# Designing a minibinder against the copper chaperone PCu(A)C

The site on PCu(A)C, a copper chaperone from Gemmatimonas, is mostly β-strand and rich in methionine and histidine. Methionine offers a flexible, nonpolar surface, while histidine can both pack and form hydrogen bonds. A binder has to cover this mixture without burying the neighboring charged groups unpaired. All structures and binding effects described here are computed estimates, with no experimental test behind them.

Target sequence: MSACATAEPPPSGRIVTSAWARPADSGATGGAYLTILNADSVAVELVSASSPVAVATEVHETMEHDGMSHMMPRTTVPIAPRDSMVMKPGGLHLMLMQLTRALVVNDTIPMTLRFSRGDSVMVRIPVVSP

Starting binder, 91 residues: GAVPESLREQLLEQIKDRLPPELREALESPRYRVLFRAGRPVPEGRRVRVLRVRPIPPPEPGAKFRGALILARDLETGEERRFFLSLYPVQ

Predicted structure:
Amino acid sequence: MSACATAEPPPSGRIVTSAWARPADSGATGGAYLTILNADSVAVELVSASSPVAVATEVHETMEHDGMSHMMPRTTVPIAPRDSMVMKPGGLHLMLMQLTRALVVNDTIPMTLRFSRGDSVMVRIPVVSP
Amino acid sequence: GAVPESLREQLLEQIKDRLPPELREALESPRYRVLFRAGRPVPEGRRVRVLRVRPIPPPEPGAKFRGALILARDLETGEERRFFLSLYPVQ
């Protein structure tokens, strides 16, 4: 086996994976998705998100009502200890309202996620074609 | 950010005639919840004048999002403020 025998520290805090965003025009609404692992033994909530590429960023959830999809804002989203929150089309997502520039394939979007315990995570989210 | 109650009343009064028909019908219906959010924190008691209301399209095809961006003038500071409206069904 060629794998290096480097011991990884146990994960802690909030760890973001599987991030991606749709392309979109300046002034339009963008959508972004990611997974957040809460690697700690205590529950947290995602309480806000922000990015300079949008006037506002909110977490929304897509739900079905009477056979139609509706998007509803979520002011907070709980993440159980040692568990993940998954954002995906048809579920939770980051809604980027009024983009300040176009999002084009191969760009990255800076995103800051803030949690109820006062910590934050900054990630770069790739823009990919659907 | 949450919007103070006095500001919520101001926004409701000033936007009702500026919404596209679909959003106006939803705003006037008891079957929809009305939620306002502010871009920046707004002190209690602040007065604003709504300048423009723009519908916000959904970020993905096939989904319904009934929302609008509200551009307003802060009557104390003269600066522009942005508010966001969402209308979604109640059960």

In the starting model, a long binder loop sets Pro59 and Phe65 against target Met71 and Met95. The binder's fourth strand runs past target Val55, Met97, Pro73 and His70, and Arg37 in its first strand pairs with target Glu58. Each round is made from, and compared with, the best design so far, called the parent.

## The long loop, the fourth strand and the scaffold behind them

Round 1 combines Pro58→Arg and Glu60→Ala, and is predicted to be severely damaging. In the parent, Pro58 grazes target Thr29 and Glu60 forms a salt bridge with target Arg22. The variant cannot be placed reliably on the target. A more positive, less constrained loop may be a poor match near that arginine, but the two effects cannot be separated.

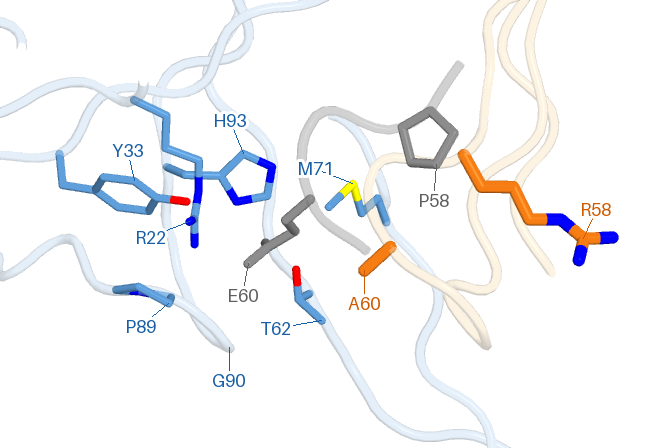
Glu60→Ala and Pro58→Arg overlaid on the parent's pose near target Arg22, Tyr33 and Met71, with old side chains gray, new ones orange and target residues blue. Dashes in these pictures mark polar contacts in a single prediction; some don't hold up in repeat predictions, and the text doesn't count them.

In round 2, Arg54→Leu with Arg82→Val is expected to hurt greatly. Binder Arg54, in the second strand, lightly touches target Gly27 and Gln98, while Arg82, in the fourth, rests on target Val55. No dependable binding arrangement emerges for the variant. Shorter reach or lost charge at either position could be responsible.

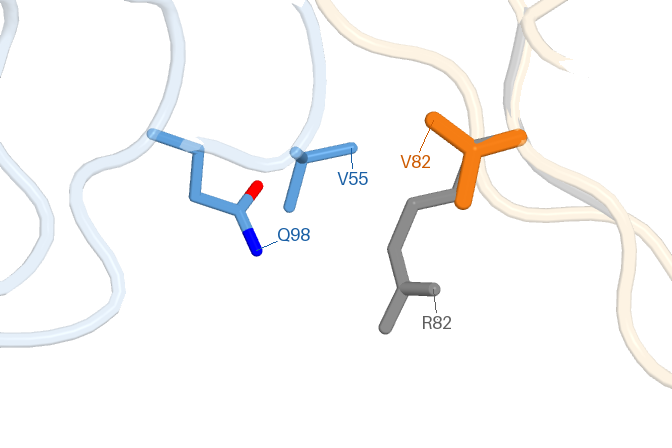
Arg82→Val overlaid on the parent's pose, beside target Val55 and Gln98.

Lys64→Met and Pro89→Thr, paired in round 3, are predicted to be highly damaging. The parent's Lys64 lies against target Met68 and makes a backbone-to-backbone hydrogen bond with target Met71. Its Pro89, in the fourth strand, meets target His65 and His70. The variant's placement is uncertain. Since methionine can make the same backbone bond, altered side-chain packing or lost proline rigidity is a plausible cause.

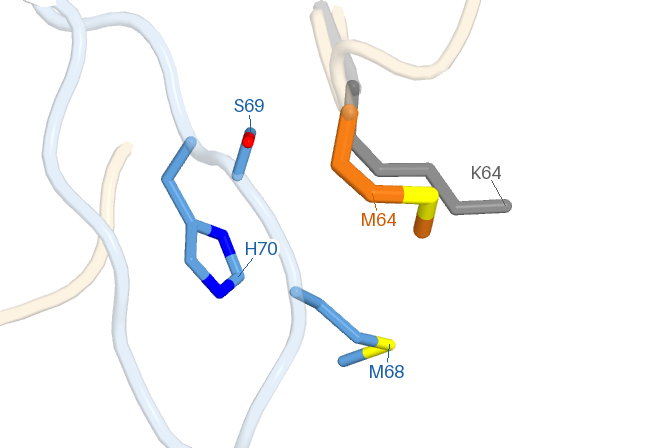
Lys64→Met beside target Met68, Ser69 and His70.

Round 4 makes Lys16→Arg in the first helix, which is predicted to be tolerated, with no clear gain. Neither side chain holds a contact with the target, and the charge is conserved. The parent is unchanged.

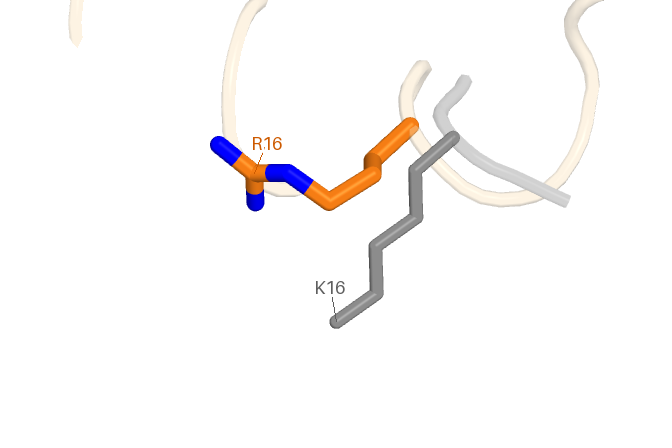
Lys16→Arg, with no target residue close enough to show.

Phe65→His, alone in round 5, is expected to hurt badly. The parent's phenyl ring nestles among target His60, Met71 and Met95, whereas the histidine variant finds no convincing fit. The likely explanation is that a smaller, more polar ring is costly to remove from water and covers the methionines poorly.

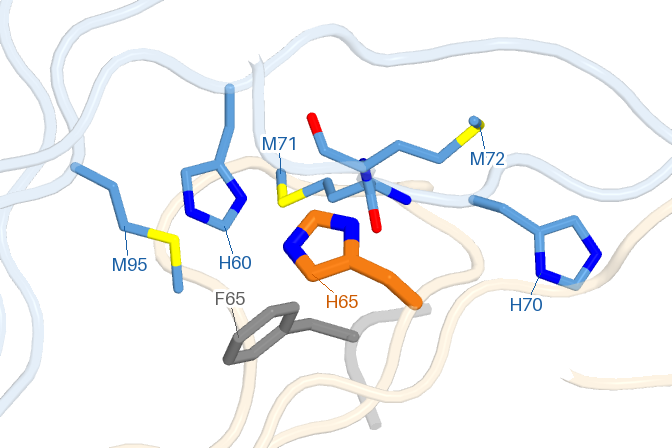
Phe65→His overlaid on the parent's pose, among target His60, Met71 and Met95.

For round 6, Pro58→Gln with Ser86→Met, the predicted damage is large. Pro58 had brushed target Thr29, and Ser86, in the fourth strand, had sat against target Pro73. The new complex is too uncertain to yield contacts. Methionine may crowd a space suited to serine, or the loop may need its proline, which round 1 also removes.

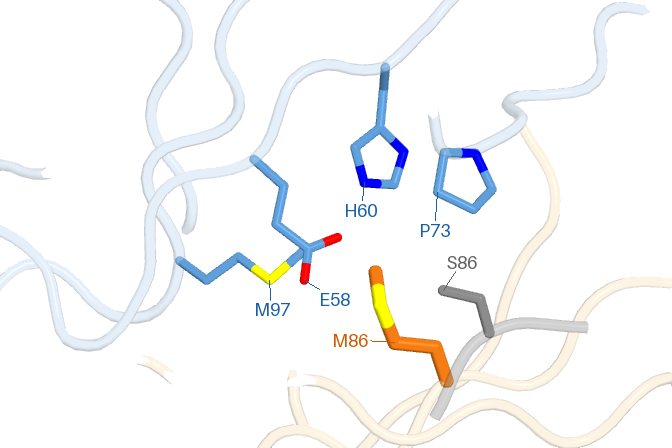
Ser86→Met near target Glu58, His60, Pro73 and Met97.

Round 7 tries Gly62→Ala and is predicted to be neutral. This loop position has no persistent target contact before or after, and apparently has room for a methyl group. The starting design remains the parent.

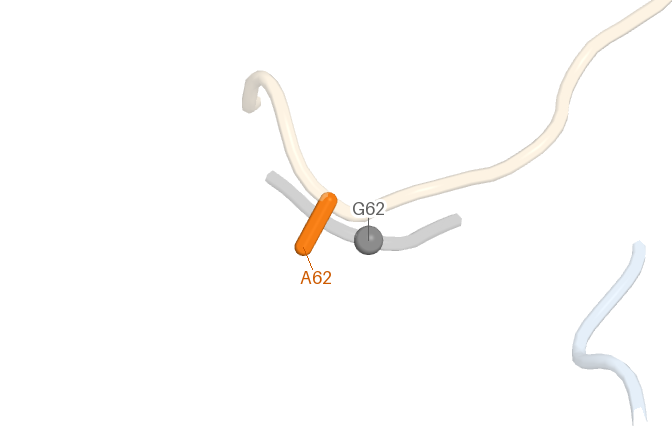
Gly62→Ala, with no target residue within drawing distance.

## Around target Val55, Thr29 and Gln98

Round 8 combines Gly39→Pro and Pro57→Glu, and is predicted to be strongly advantageous. Gly39, in the loop after the first strand, has no stable partner, but proline there packs against target Val55. At binder position 57, a backbone hydrogen bond to target Thr29 gives way to a light touch.

Elsewhere in the long loop, Pro58 gains contact with target Met71 and Pro59 with target Gly30 and Gly31, while Glu60 loses its salt bridge to target Arg22. New nonpolar packing and a reseated loop could both contribute, so neither substitution earns sole credit. Both pass into the new parent.

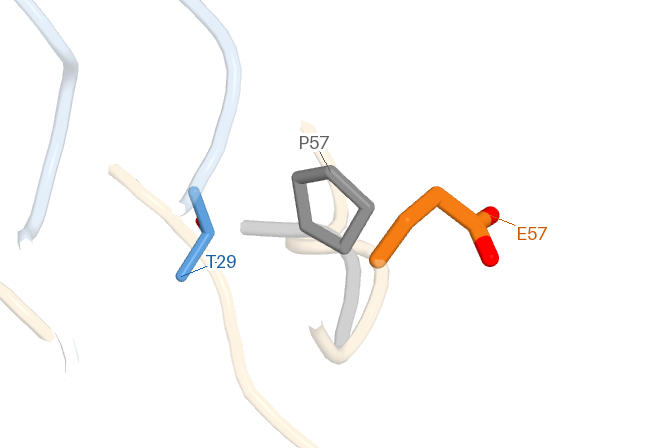
Pro57→Glu beside target Thr29.

In round 9, Ala68→His and Leu69→Val, both in the third strand, are predicted to be tolerated. Position 68 makes no lasting target contact in either form, and valine meets target Gln98 as leucine does. Binder Arg82 loses its packing on target Val55, with little net consequence. The pair is not adopted.

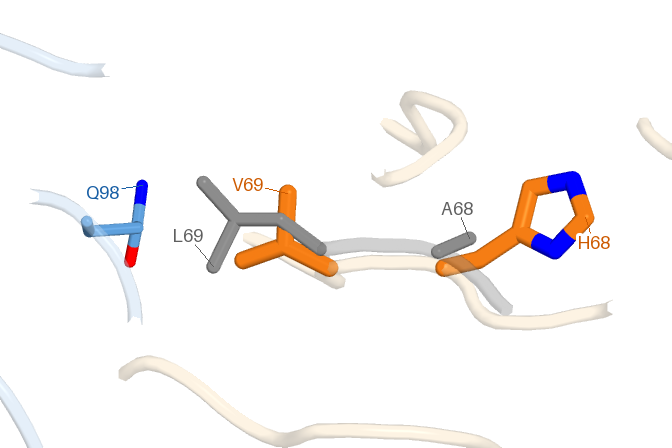
Leu69→Val and Ala68→His, with target Gln98.

Round 10 takes Leu69→Val by itself, and it is expected neither to help nor to hurt. The shorter side chain only skims target Gln98, suggesting that close packing there contributes little. Leucine stays.

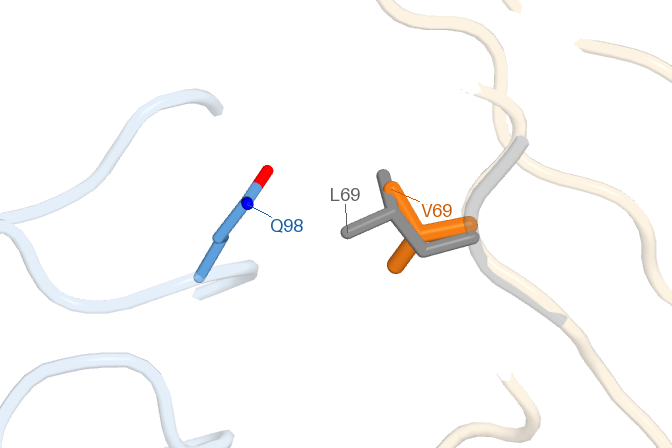
Leu69→Val next to target Gln98.

Lys16→Arg returns in round 11 and is again predicted to be neutral. This helix position still engages nothing on the target, and the parent keeps lysine.

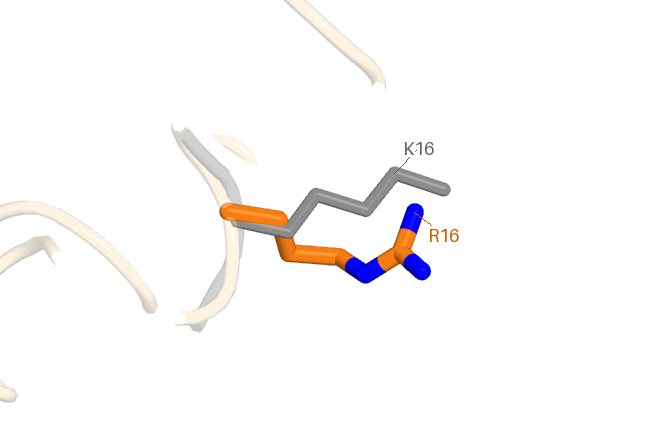
Lys16→Arg, with no target residue near enough to appear.

## Along target Met68 to Met71 and across to Gln98

Round 12 brings together Lys64→Val, Arg66→Ile and Ala68→His, a combination expected to help. Val64 retains the parent's backbone hydrogen bonds with target Ser69 and Met71, but packs against target His70 where lysine lay on Met68. Ile66 gives up the arginine's hydrogen bond to target His70 and, like His68, has no steady target partner. Binder Glu60 regains its salt bridge with target Arg22, and binder Ala63 now reaches target Ser69.

Valine favors an extended backbone and may steady this strand-like pairing, although its share of the gain is not isolated. All three substitutions are carried forward.

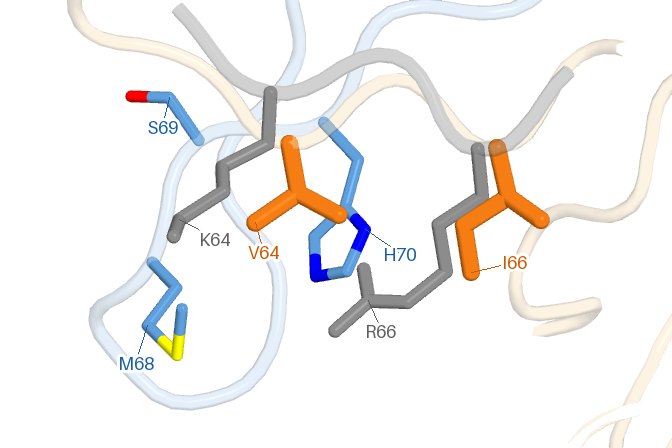
Lys64→Val and Arg66→Ile alongside target Met68, Ser69 and His70.

On this parent, round 13 repeats Leu69→Val, which is predicted to be tolerated but no better. This time valine packs against target Gln98 more closely than leucine does. The contact thus shifts in either direction without apparent effect, and the substitution is left out.

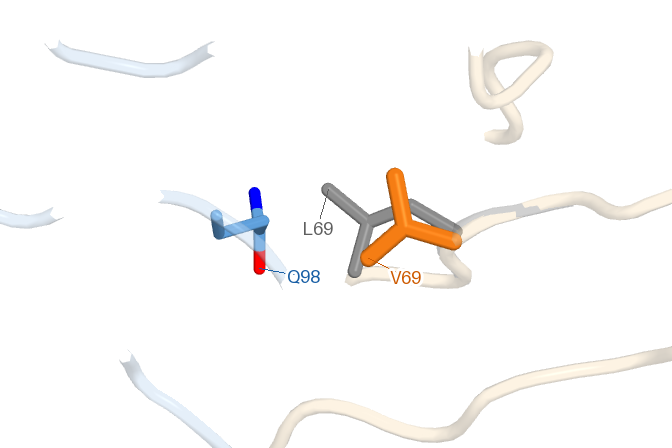
Leu69→Val and the neighboring target Gln98.

## The surface around target Met95 and Met97

Phe65→Val, Leu69→Tyr and Phe84→Leu make up round 14, predicted to be very damaging. Val65 keeps target Met71 but no longer reaches His60 or Met95. Leu84 keeps target Met97 and loses Ala56. Tyr69 goes well beyond leucine's glancing contact, packing on target Met97 and Gln98 and hydrogen bonding to Thr29 and the Gln98 backbone.

Binder Pro39, Arg54 and Ile56 also gain contacts, but the long loop loses those from Pro58, Glu60 and Ala63 to target Met71, Arg22 and Ser69, respectively. One reading is that the additions cannot make up for removing the phenyl rings, though tyrosine may itself disturb the fit.

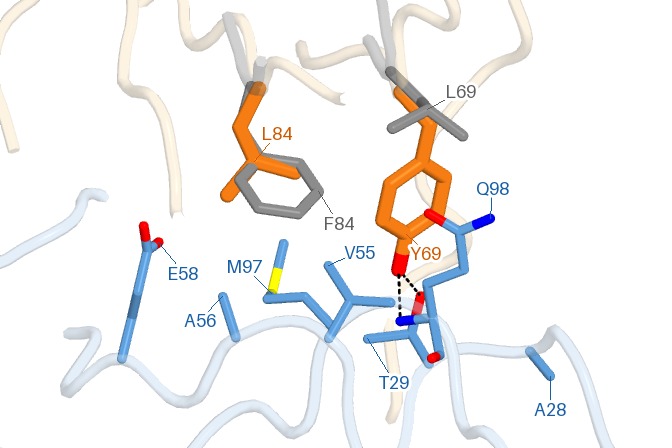
Phe84→Leu and Leu69→Tyr near target Thr29, Ala56, Met97 and Gln98.

Round 15, with Arg31→Pro, Pro39→Ala and Phe84→Ile, is expected to hurt severely. Loop position 31 has no steady target contact either way. Ala39 loses the proline's packing on target Val55, while Ile84 still meets target Ala56 and Met97. Binder Ile56 and Leu69 gain packing, but Pro59 leaves target Gly30 and Gly31, and Glu60 leaves target Pro89. This undoes some contacts gained in round 8 and fits a role for Pro39, but backbone strain from Pro31 or the missing ring at 84 could also matter.

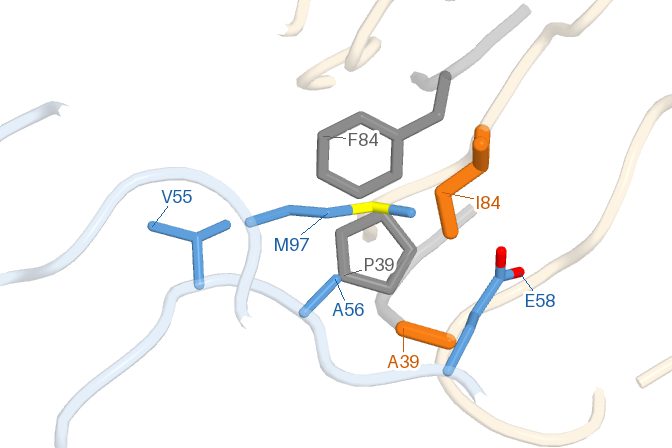
Phe84→Ile and Pro39→Ala near target Val55, Ala56 and Met97.

In round 16, Arg49→Lys, Ala63→Asp and Phe65→Tyr are together predicted to be damaging. Position 49, in the second strand, stays out of contact. Asp63 retains target Met71 but loses Ser69, and Tyr65 meets the same target residues as phenylalanine. Binder Pro58 and Glu60 both slip off target Met71. An added charge or hydroxyl may be unwelcome beside the methionines, even with the ring in place. The round 12 design remains the parent.

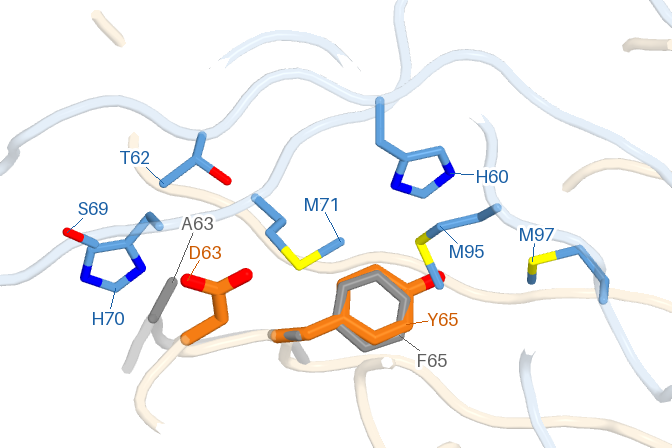
Phe65→Tyr and Ala63→Asp among target His60, Ser69, Met71 and Met95.

## The second helix, outside the contact surface

Round 17 makes Leu23→Asp, which is predicted to be advantageous and is kept. Neither residue has a steady contact with the target, so the contacts do not explain the gain. An effect on the helix or on overall charge is possible.

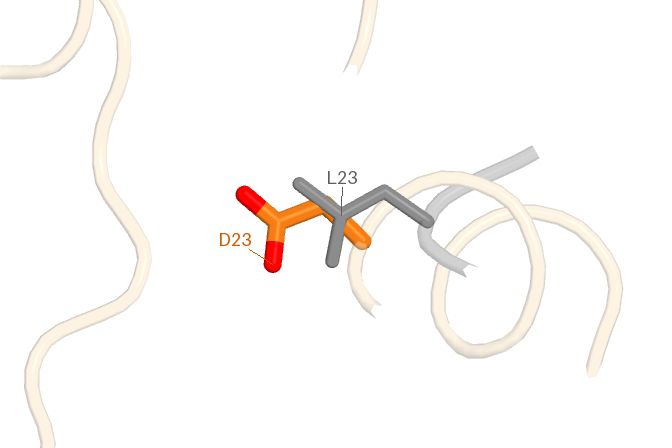
Leu23→Asp, with no target residue close enough to draw.

## The interface as a whole

The round 17 design is the best overall, and is predicted to be far better than the start. It carries Leu23→Asp, Gly39→Pro, Pro57→Glu, Lys64→Val, Arg66→Ile and Ala68→His, and its interface is modeled with confidence.

Final binder: GAVPESLREQLLEQIKDRLPPEDREALESPRYRVLFRAPRPVPEGRRVRVLRVRPIEPPEPGAVFIGHLILARDLETGEERRFFLSLYPVQ

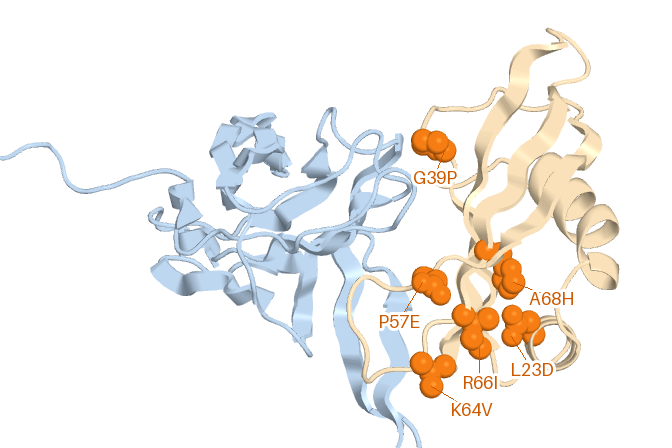
The final complex, with the target pale blue, the binder pale orange and side chains that differ from the start as orange spheres.

The predictions favor a binder whose long loop covers the target's methionines with nonpolar groups. Phe65, against target His60, Met71 and Met95, has the clearest support: histidine alone is strongly disfavored, and valine and tyrosine each appear in damaging combinations. Pro58, Pro59 and a small Ala63 extend this packing, while Val64 pairs its backbone with target Ser69 and Met71. Glu60 serves the polar rim at target Arg22, Tyr33 and Gly90, although round 8 suggests its salt bridge is not indispensable.

Beyond that loop, the favored arrangement has Pro39 and the long Arg82 side chain on target Val55, aromatic Phe84 on target Ala56 and Met97, and Arg37 paired with target Glu58. Binder Leu35, a small Ser86 and Tyr88 surround target Pro73, and binder Pro89 meets target His65 and His70. These preferences are less certain, since they rest on combined substitutions or on contacts alone.

The models argue against shrinking the phenylalanines, adding polarity beside the methionines, or replacing the prolines at 39, 58 and 89. They see little to gain from conservative changes at binder positions 16, 62 and 69, and they do not reward extra contacts near target Gln98 when the aromatic packing is sacrificed.